Interviewer: The target is bacterial 6-phosphogluconolactonase: MSTISVAVHPDADGVSRAVANRMAGAIVRTLADAEAAHICITGGRGGHGALAALAADEGIDWHRVHVWWSDERFVPAGDAQRNDTMAREALLNVVDLPSANVHPMPTTDDFVDVGEAAQAYAAELASYGDPCPPFCISILGMGEDGHVASLFPEHPGLRETRPAFPVTDSPKPPPVRISMSFDVINTADEVVLIASGPGKADAVGMFVNDPGPLAVPAAGVHGRELTLLVVDEAAAVHLPPGLTRYA

The starting minibinder is: MKRKIIKVKLRRFGPNSNRFYIEMLYDDGEIIIIVGLKADDDEEAVRKAKELVLKRADYNDYEVEGIENLKV

A model of the two together, with the target as the first chain:
């Protein structure tokens, strides 16, 4: 039974800064001993906020950082719904990161068939390690239903062993996506889960009570060294009271 | 400068629960709670909690105060 660290911050901005600080620390530590740092990022409001906060960090040698995604919407390049569109606005167009080190999931401009698109991403992952690059940190948003990436409650994707696989029946629009499997996500040294706002409170409460990954897919992820859930106070209402209540 | 854990508390989830959580206060004001600790009695819970706090501190290169007299 693994333990989970939970950081509680006052609001979504505090959550974003905490996640960004963790990302920067993991990157800098990795670059002390390795030629490159590989990170896996996510979309959504939490992902966008963390990336925007990270863009202000001045200690990262961005030329040595590689960026990957845990999931993506299978829609045209540049579409506002793509996670990579949001990441470019928040971070990738702001810092000095080589375009060759950005590894977006394929678009409908690249492939007609989402299965072939997922295969191509799995092959790209495998070209940087077996089965994937050595991720120093992966950030994931926790949905109100407890999903992470495109790993949804009670869906067949929860049993996938392919490093990247197609999702064709997402319960949230758009229905067609590519997702990493638990097996790839769980290779990361650190996994950081993000949940802000009162709509996340029930999922966060279930998550800390070890519900199993079929009901709460977030329970199926962990880092090799650290699993950290970062929440604001609105998302934390079902957690035990913290030390600072009277400090 | 290394971050420092300056206060540690160990608490049981409920009166009859074998589950515990650890509250850690850092010198910059951040609070981190470790959940999922299981133990059969308070003495085991204290030993496991000290091990978890020290392991996390070692991994992150943090300093730790206030752990020697930890109790449920």
């Amino acid at each position: 039974m693994s333990t989970i660290s939970v950081a509680v911050h006052p609001d979504a901005d505090g959550v974003s800064r905490a996640v960004a600080n963790r990302m920067a620390g993991a990157i800098v530590r990795t670059l002390a001993d390795a030629e490159a740092a590989h990170i896996c990022i996510t979309g959504g409001r939490g992902g966008h906020g963390a990336l925007a906060a990270l863009a202000a960090d001045e200690g990262i040698d961005w030329h040595r950082v590689h960026v990957w995604w845990s999931d993506e919407r299978f829609v045209p390049a540049g579409d506002a719904q793509r996670n990579d569109t949001m990441a470019r606005e928040a971070l990738l167009n702001v810092v000095d990161l080589p375009s060759a080190n950005v590894h977006p999931m394929p678009t409908t401009d690249d492939f007609v068939d989402v299965g072939e698109a997922a295969q191509a991403y799995a092959a790209e992952l495998a070209s940087y390690g077996d089965p994937c690059p050595p991720f120093c940190i992966s950030i994931l948003g926790m949905g109100e239903d407890g999903h992470v990436a495109s790993l949804f409650p009670e869906h067949p994707g929860l049993r996938e062993t392919r490093p990247a696989f197609p999702v064709t029946d997402s319960p949230k629009p758009p229905p067609v996506r590519i997702s990493m499997s638990f097996d790839v996500i769980n290779t990361a040294d650190e996994v950081v889960l993000i949940a802000s706002g009162p709509g996340k409170a029930d999922a966060v409460g279930m998550f800390v009570n070890d519900p199993g990954p079929l009901a709460v897919p977030a329970a199926g992820v962990h880092g090799r060294e650290l699993t950290l859930l970062v929440v604001d106070e609105a998302a934390a209402v079902h957690l035990p009271p913290g030390l600072t209540r009277y400090a | 400068m290394k971050r420092k854990i300056i206060k540690v508390k160990l608490r049981r989830f409920g009166p009859n629960s074998n589950r515990f959580y650890i509250e850690m206060l850092y010198d910059d004001g951040e609070i981190i709670i470790i959940v999922g600790l299981k133990a059969d009695d308070d003495e085991e819970a204290v030993r496991k909690a000290k091990e978890l706090v020290l392991k996390r501190a070692d991994y992150n290169d943090y300093e730790v105060e206030g752990i020697e007299n930890l109790k449920v």

Every structure and change in binding discussed here is predicted, not measured.

What does Y21F+I33T do?

Designer: The modelled interaction gets stronger. On binder strand 2, Phe21 trades target Pro240 for Gly242 and Leu243. On strand 3, Thr33 keeps the backbone pairing with target Val6 and also reaches Leu243. Better coverage of that leucine may explain the gain. Both swaps enter the parent sequence.

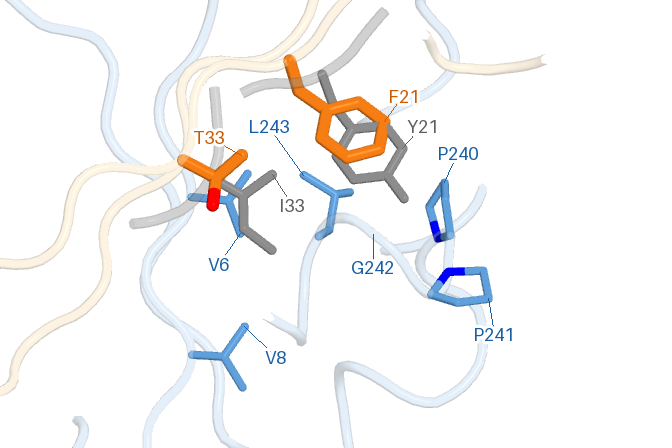
I33T and Y21F near target Val6, Pro240 and Leu243, with old side chains gray, new ones orange and target residues blue. Throughout, dashed lines are the polar contacts of just the one model drawn; some don't hold up in repeat predictions, and the text doesn't count them.

Interviewer: And K7D+L52F?

Designer: This candidate is weaker in the model, so the parent stays. On binder strand 1, Asp7 loses the lysine's contact with target Tyr246. In the binder's helix, Phe52 only grazes target Thr3, as leucine does, so the extra bulk seems to add little.

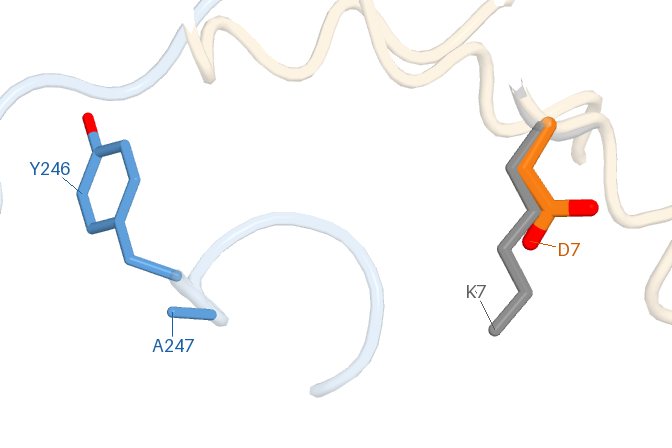
K7D beside target Tyr246 and Ala247.

Interviewer: What about E23A+N60D?

Designer: Predicted binding is far weaker, with no reliable placement of the binder. In the parent, Glu23 on strand 2 rests against target Tyr246, and helix residue Asn60 hydrogen-bonds to target Arg22. Aspartate might seem a natural partner for arginine, but neither swap can be judged separately.

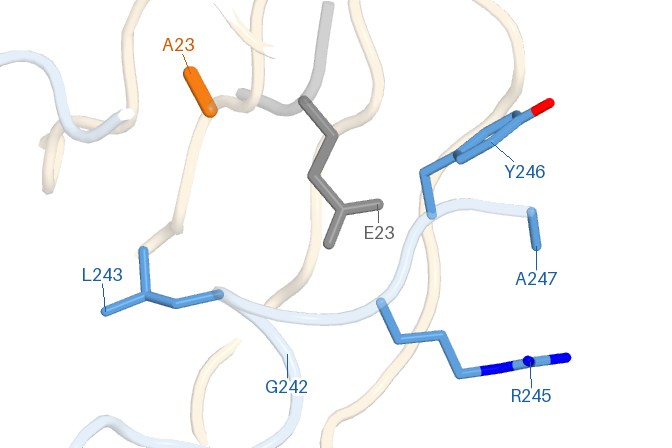
E23A laid onto the parent's pose near target Arg245 and Tyr246.

Interviewer: How does K7D+F21Y+E23A fare?

Designer: The modelled interaction strengthens, and all three carry forward. Binder Asp7 now hydrogen-bonds to target Tyr246 through both backbone and side chain, while Ala23 still touches it. Restored Tyr21 spans target Pro240, Gly242 and Leu243. Binder Val8, Lys9 and Arg11 add hydrogen bonds along this tail of the target. Perhaps the smaller alanine lets the tail settle. K7D and E23A both appear in earlier losing candidates, so context matters.

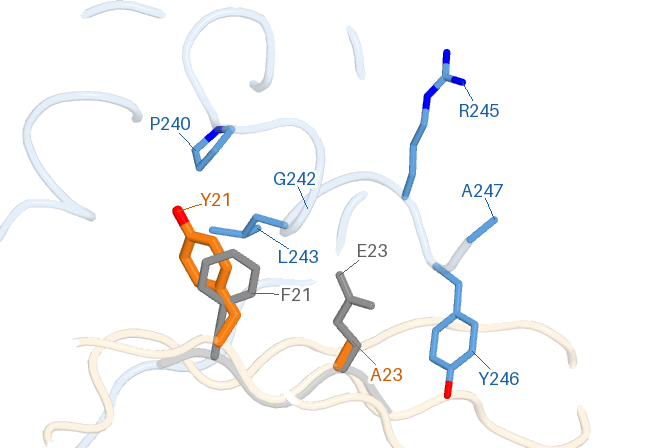
F21Y and E23A near target Pro240, Leu243 and Tyr246.

Interviewer: What happens with D7K+R47E?

Designer: The computed interaction becomes much weaker, and the parent stands. No dependable complex emerges. Binder position 7 gives up the carboxylate that bonds to target Tyr246, while helix residue Arg47 has no lasting target contact to lose, so any effect there is probably indirect.

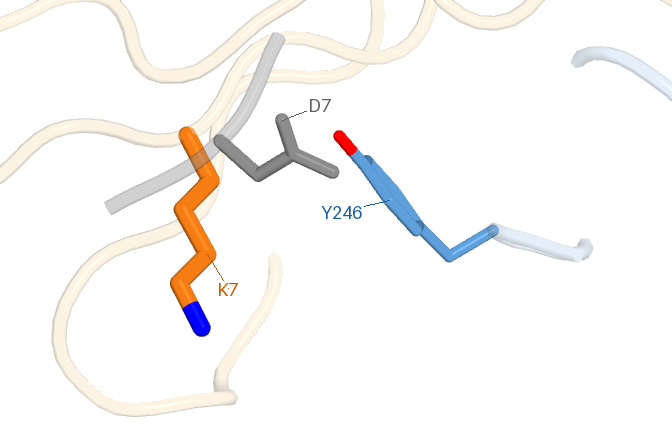
D7K laid onto the parent's pose beside target Tyr246.

Interviewer: And D7M+E30F+I34N?

Designer: Far weaker in the prediction, with the binder's position uncertain. Hydrophobic side chains replace the acids that hydrogen-bond to target Tyr246 and His9, and polar asparagine replaces the strand 3 isoleucine lying against target Thr3. Any of these could contribute, and none is kept.

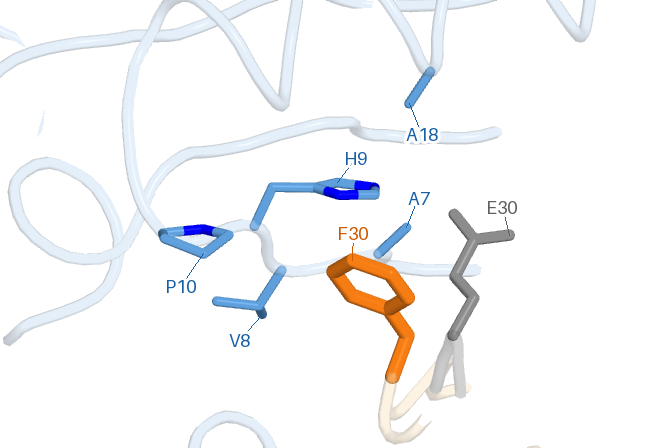
E30F near target Ala7, His9 and Pro10.

Interviewer: What does V8L+L52F give?

Designer: A much weaker modelled interaction, again without a trustworthy arrangement. Binder Val8 bonds to target Tyr246 through its backbone, and Leu52 only brushes target Thr3. Larger side chains might disturb the binder's own packing, but the contacts don't settle it.

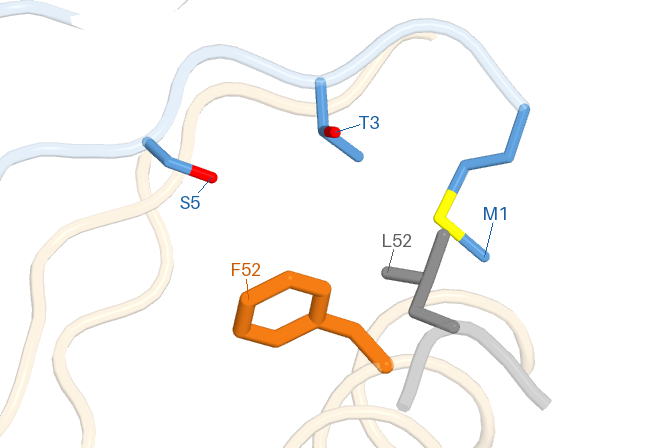
L52F near target Met1, Thr3 and Ser5.

Interviewer: How about D7E+Y21F+Y59F?

Designer: Predicted binding weakens, so the parent remains. Binder Glu7 keeps a side-chain bond to target Tyr246 but loses the backbone one, and Lys9 loses its bond there too. Phe21 preserves the tyrosine's contacts. In the helix, Phe59 still lies against target Arg29, Glu190 and Glu225, but lacks the hydroxyl that bonds to Glu190. The missing hydrogen bonds are the likely cost.

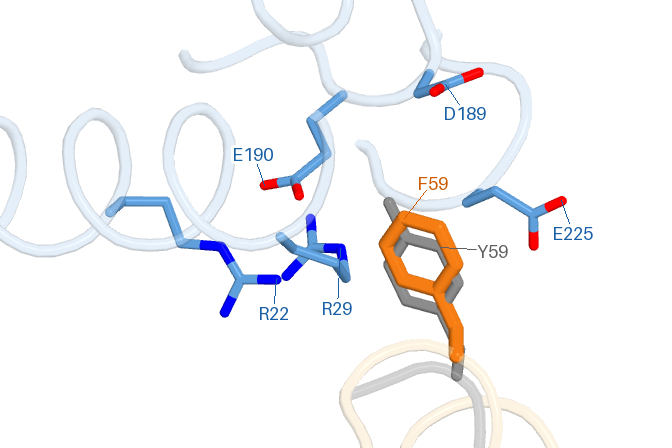
Y59F among target Arg29, Glu190 and Glu225.

Interviewer: And R11L+Y59Q?

Designer: The modelled interaction gets far weaker. Binder Arg11 donates hydrogen bonds to the target backbone at Gly242, Arg245, Tyr246 and Ala247. Leucine's side chain cannot, and merely skims Gly242. Binder Gln59 retains only a faint touch on target Glu225, so separate patches loosen together.

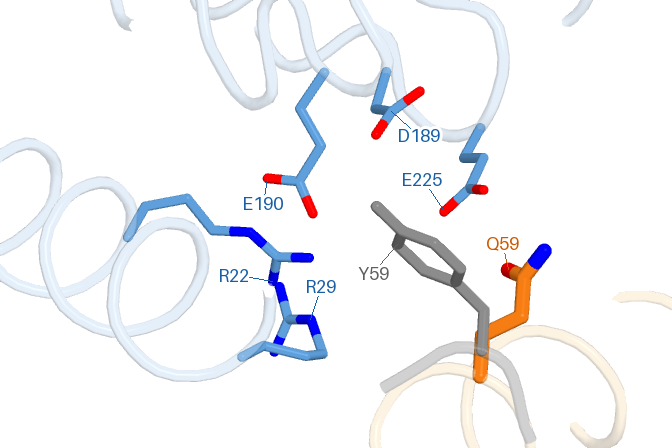
Y59Q near target Arg29, Glu190 and Glu225.

Interviewer: What comes of E30L+Y59N?

Designer: Expected binding is much weaker here too. Binder Leu30 cannot reproduce glutamate's hydrogen bond to target His9, and Asn59, probably too short, makes no consistent contact. Binder Arg11 also loses part of its hold on the tail. New contacts elsewhere don't compensate.

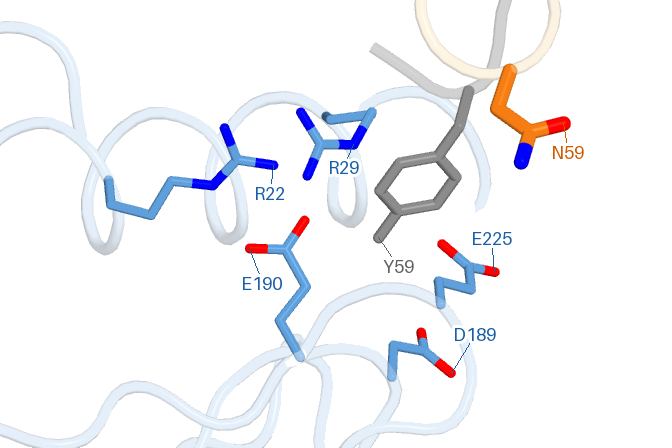
Y59N near target Arg29, Glu190 and Glu225.

Interviewer: What about I31T+I32F+L52V?

Designer: The model shows a far weaker interaction. On binder strand 3, Thr31 still meets target Tyr246 and Phe32 gains firmer contact with target Ala7 and Leu228. However, Val52 loses target Thr3, and Glu30 lets go of target His9. A bigger side chain may gain locally while displacing its neighbours.

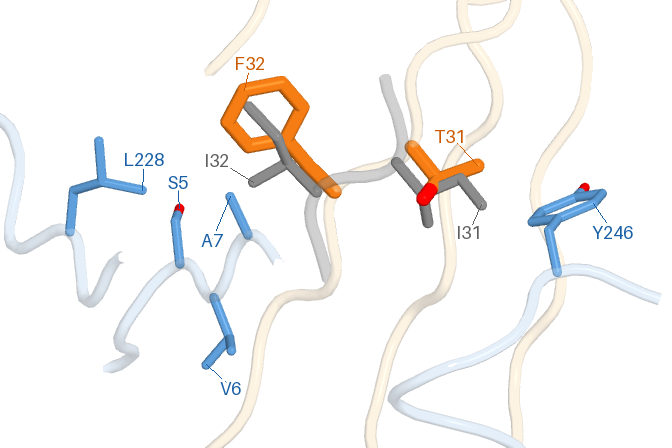
I32F and I31T near target Ala7, Leu228 and Tyr246.

Interviewer: And K9I+Y59R?

Designer: Computed binding weakens sharply, leaving no credible docking. The parent's Lys9 lies along target Tyr246 and bonds to its backbone, a bond isoleucine's side chain cannot make. Binder Arg59 might complement target Glu190 and Glu225, but it sacrifices the ring and could repel target Arg29.

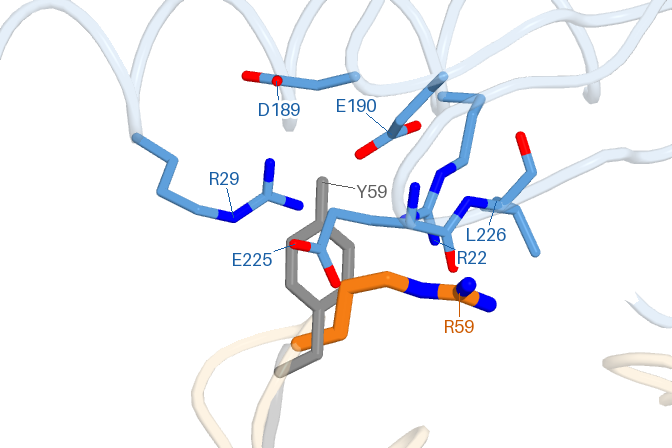
Y59R laid onto the parent's pose near target Arg29, Glu190 and Glu225.

Interviewer: How does L25V+V35E+R56Y do?

Designer: It is far weaker in the model, and the parent is again retained. Shortening binder Leu25 removes its contact with target Tyr246, and Asp7 loses that residue too. Glu35 keeps the backbone pairing with target Ile4 but puts a charge against target Leu243, probably unfavorably. In the helix, Tyr56 still touches target Leu226 but drops arginine's bond to Ser5.

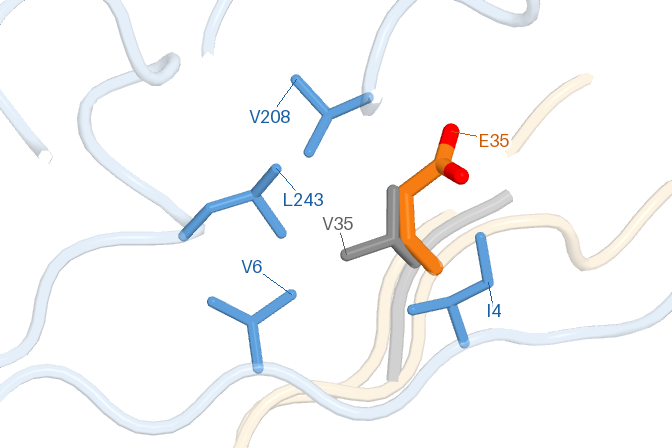
V35E among target Ile4, Val6, Val208 and Leu243.

Interviewer: What happens with I31Q+Y62D?

Designer: The modelled interaction gets stronger, and both swaps join the parent sequence. Binder Gln31 keeps isoleucine's contact with target Tyr246 and adds hydrogen bonds to the backbone of Gly242, Leu243 and Tyr246. Binder Phe13 also settles against target Val208 and Pro240. Loop residue Asp62 loses tyrosine's bond to target Arg22, and binder Lys9 and Arg11 give up some tail bonds. Glutamine's amide plausibly drives the gain, though no candidate isolates it.

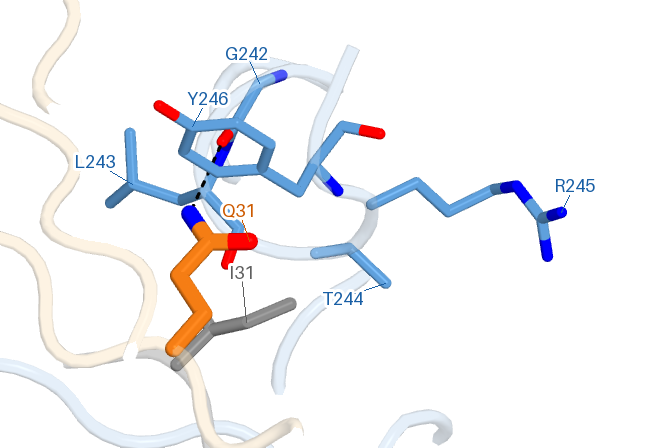
I31Q beside target Gly242, Leu243 and Tyr246.

Interviewer: And I32V+V35S+R56Q?

Designer: Predicted binding gets weaker, so these are dropped. Binder Val32 hardly reaches target Ala7. Ser35 keeps its backbone pairing but loses valine's nonpolar contact with target Ile4 and Val6, and Gln56 bonds to target Ser5 but no longer to Thr3. The smaller side chains seem to leave the target's strand less well covered.

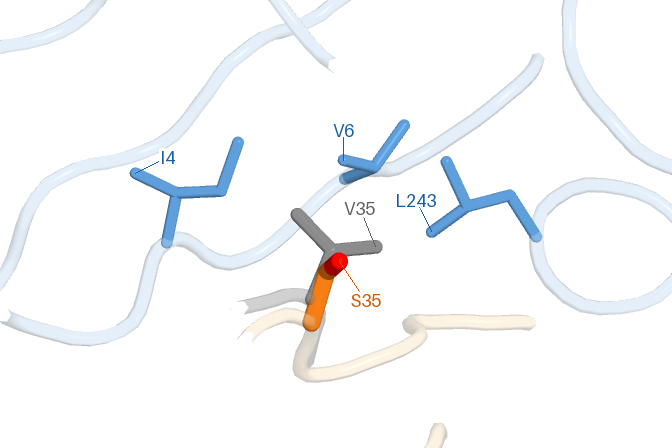
V35S near target Ile4, Val6 and Leu243.

Interviewer: Which candidate is best overall?

Designer: The one carrying K7D+E23A+I31Q+I33T+Y62D relative to the start. Its modelled interaction is far stronger than the starting design's, and its interface is confidently predicted: MKRKIIDVKLRRFGPNSNRFYIAMLYDDGEQITIVGLKADDDEEAVRKAKELVLKRADYNDDEVEGIENLKV

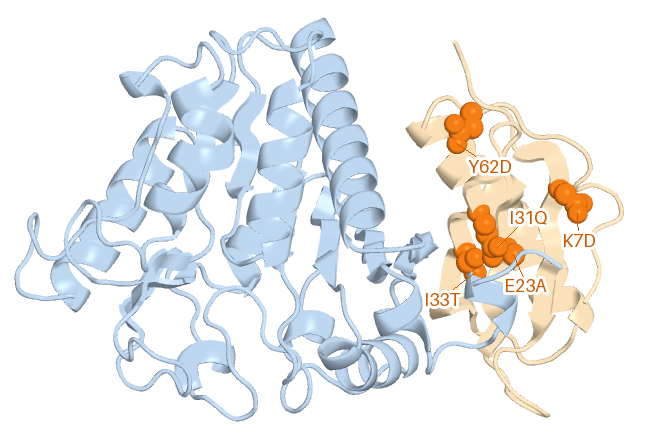
The final complex, with the target pale blue, the binder pale orange and side chains that differ from the start as orange spheres.

Interviewer: What does this target want from a binder?

Designer: The predictions favor a strand that pairs with target Val6 and Ile4 through binder positions 33 and 35, with threonine at 33 and nonpolar side chains at 32, 34 and 35. Around the target's tail, especially Tyr246, they favor hydrogen bonding from binder Asp7, Lys9 and Gln31 and the Val8 backbone, beside small Ala23 and hydrophobic Leu25. Aromatic rings at 13 and 21 cover target Pro240. From the binder's helix, they favor Tyr59 against target Glu190 and Glu225, Arg56 reaching Thr3 and Ser5, and Asn60 meeting Arg22.

They disfavor candidates that replace binder Tyr59, put a charged or small polar residue at 35, add bulk at 52, or make 7, 9, 11 or 30 hydrophobic. Because every candidate combines swaps, each of these preferences remains an inference.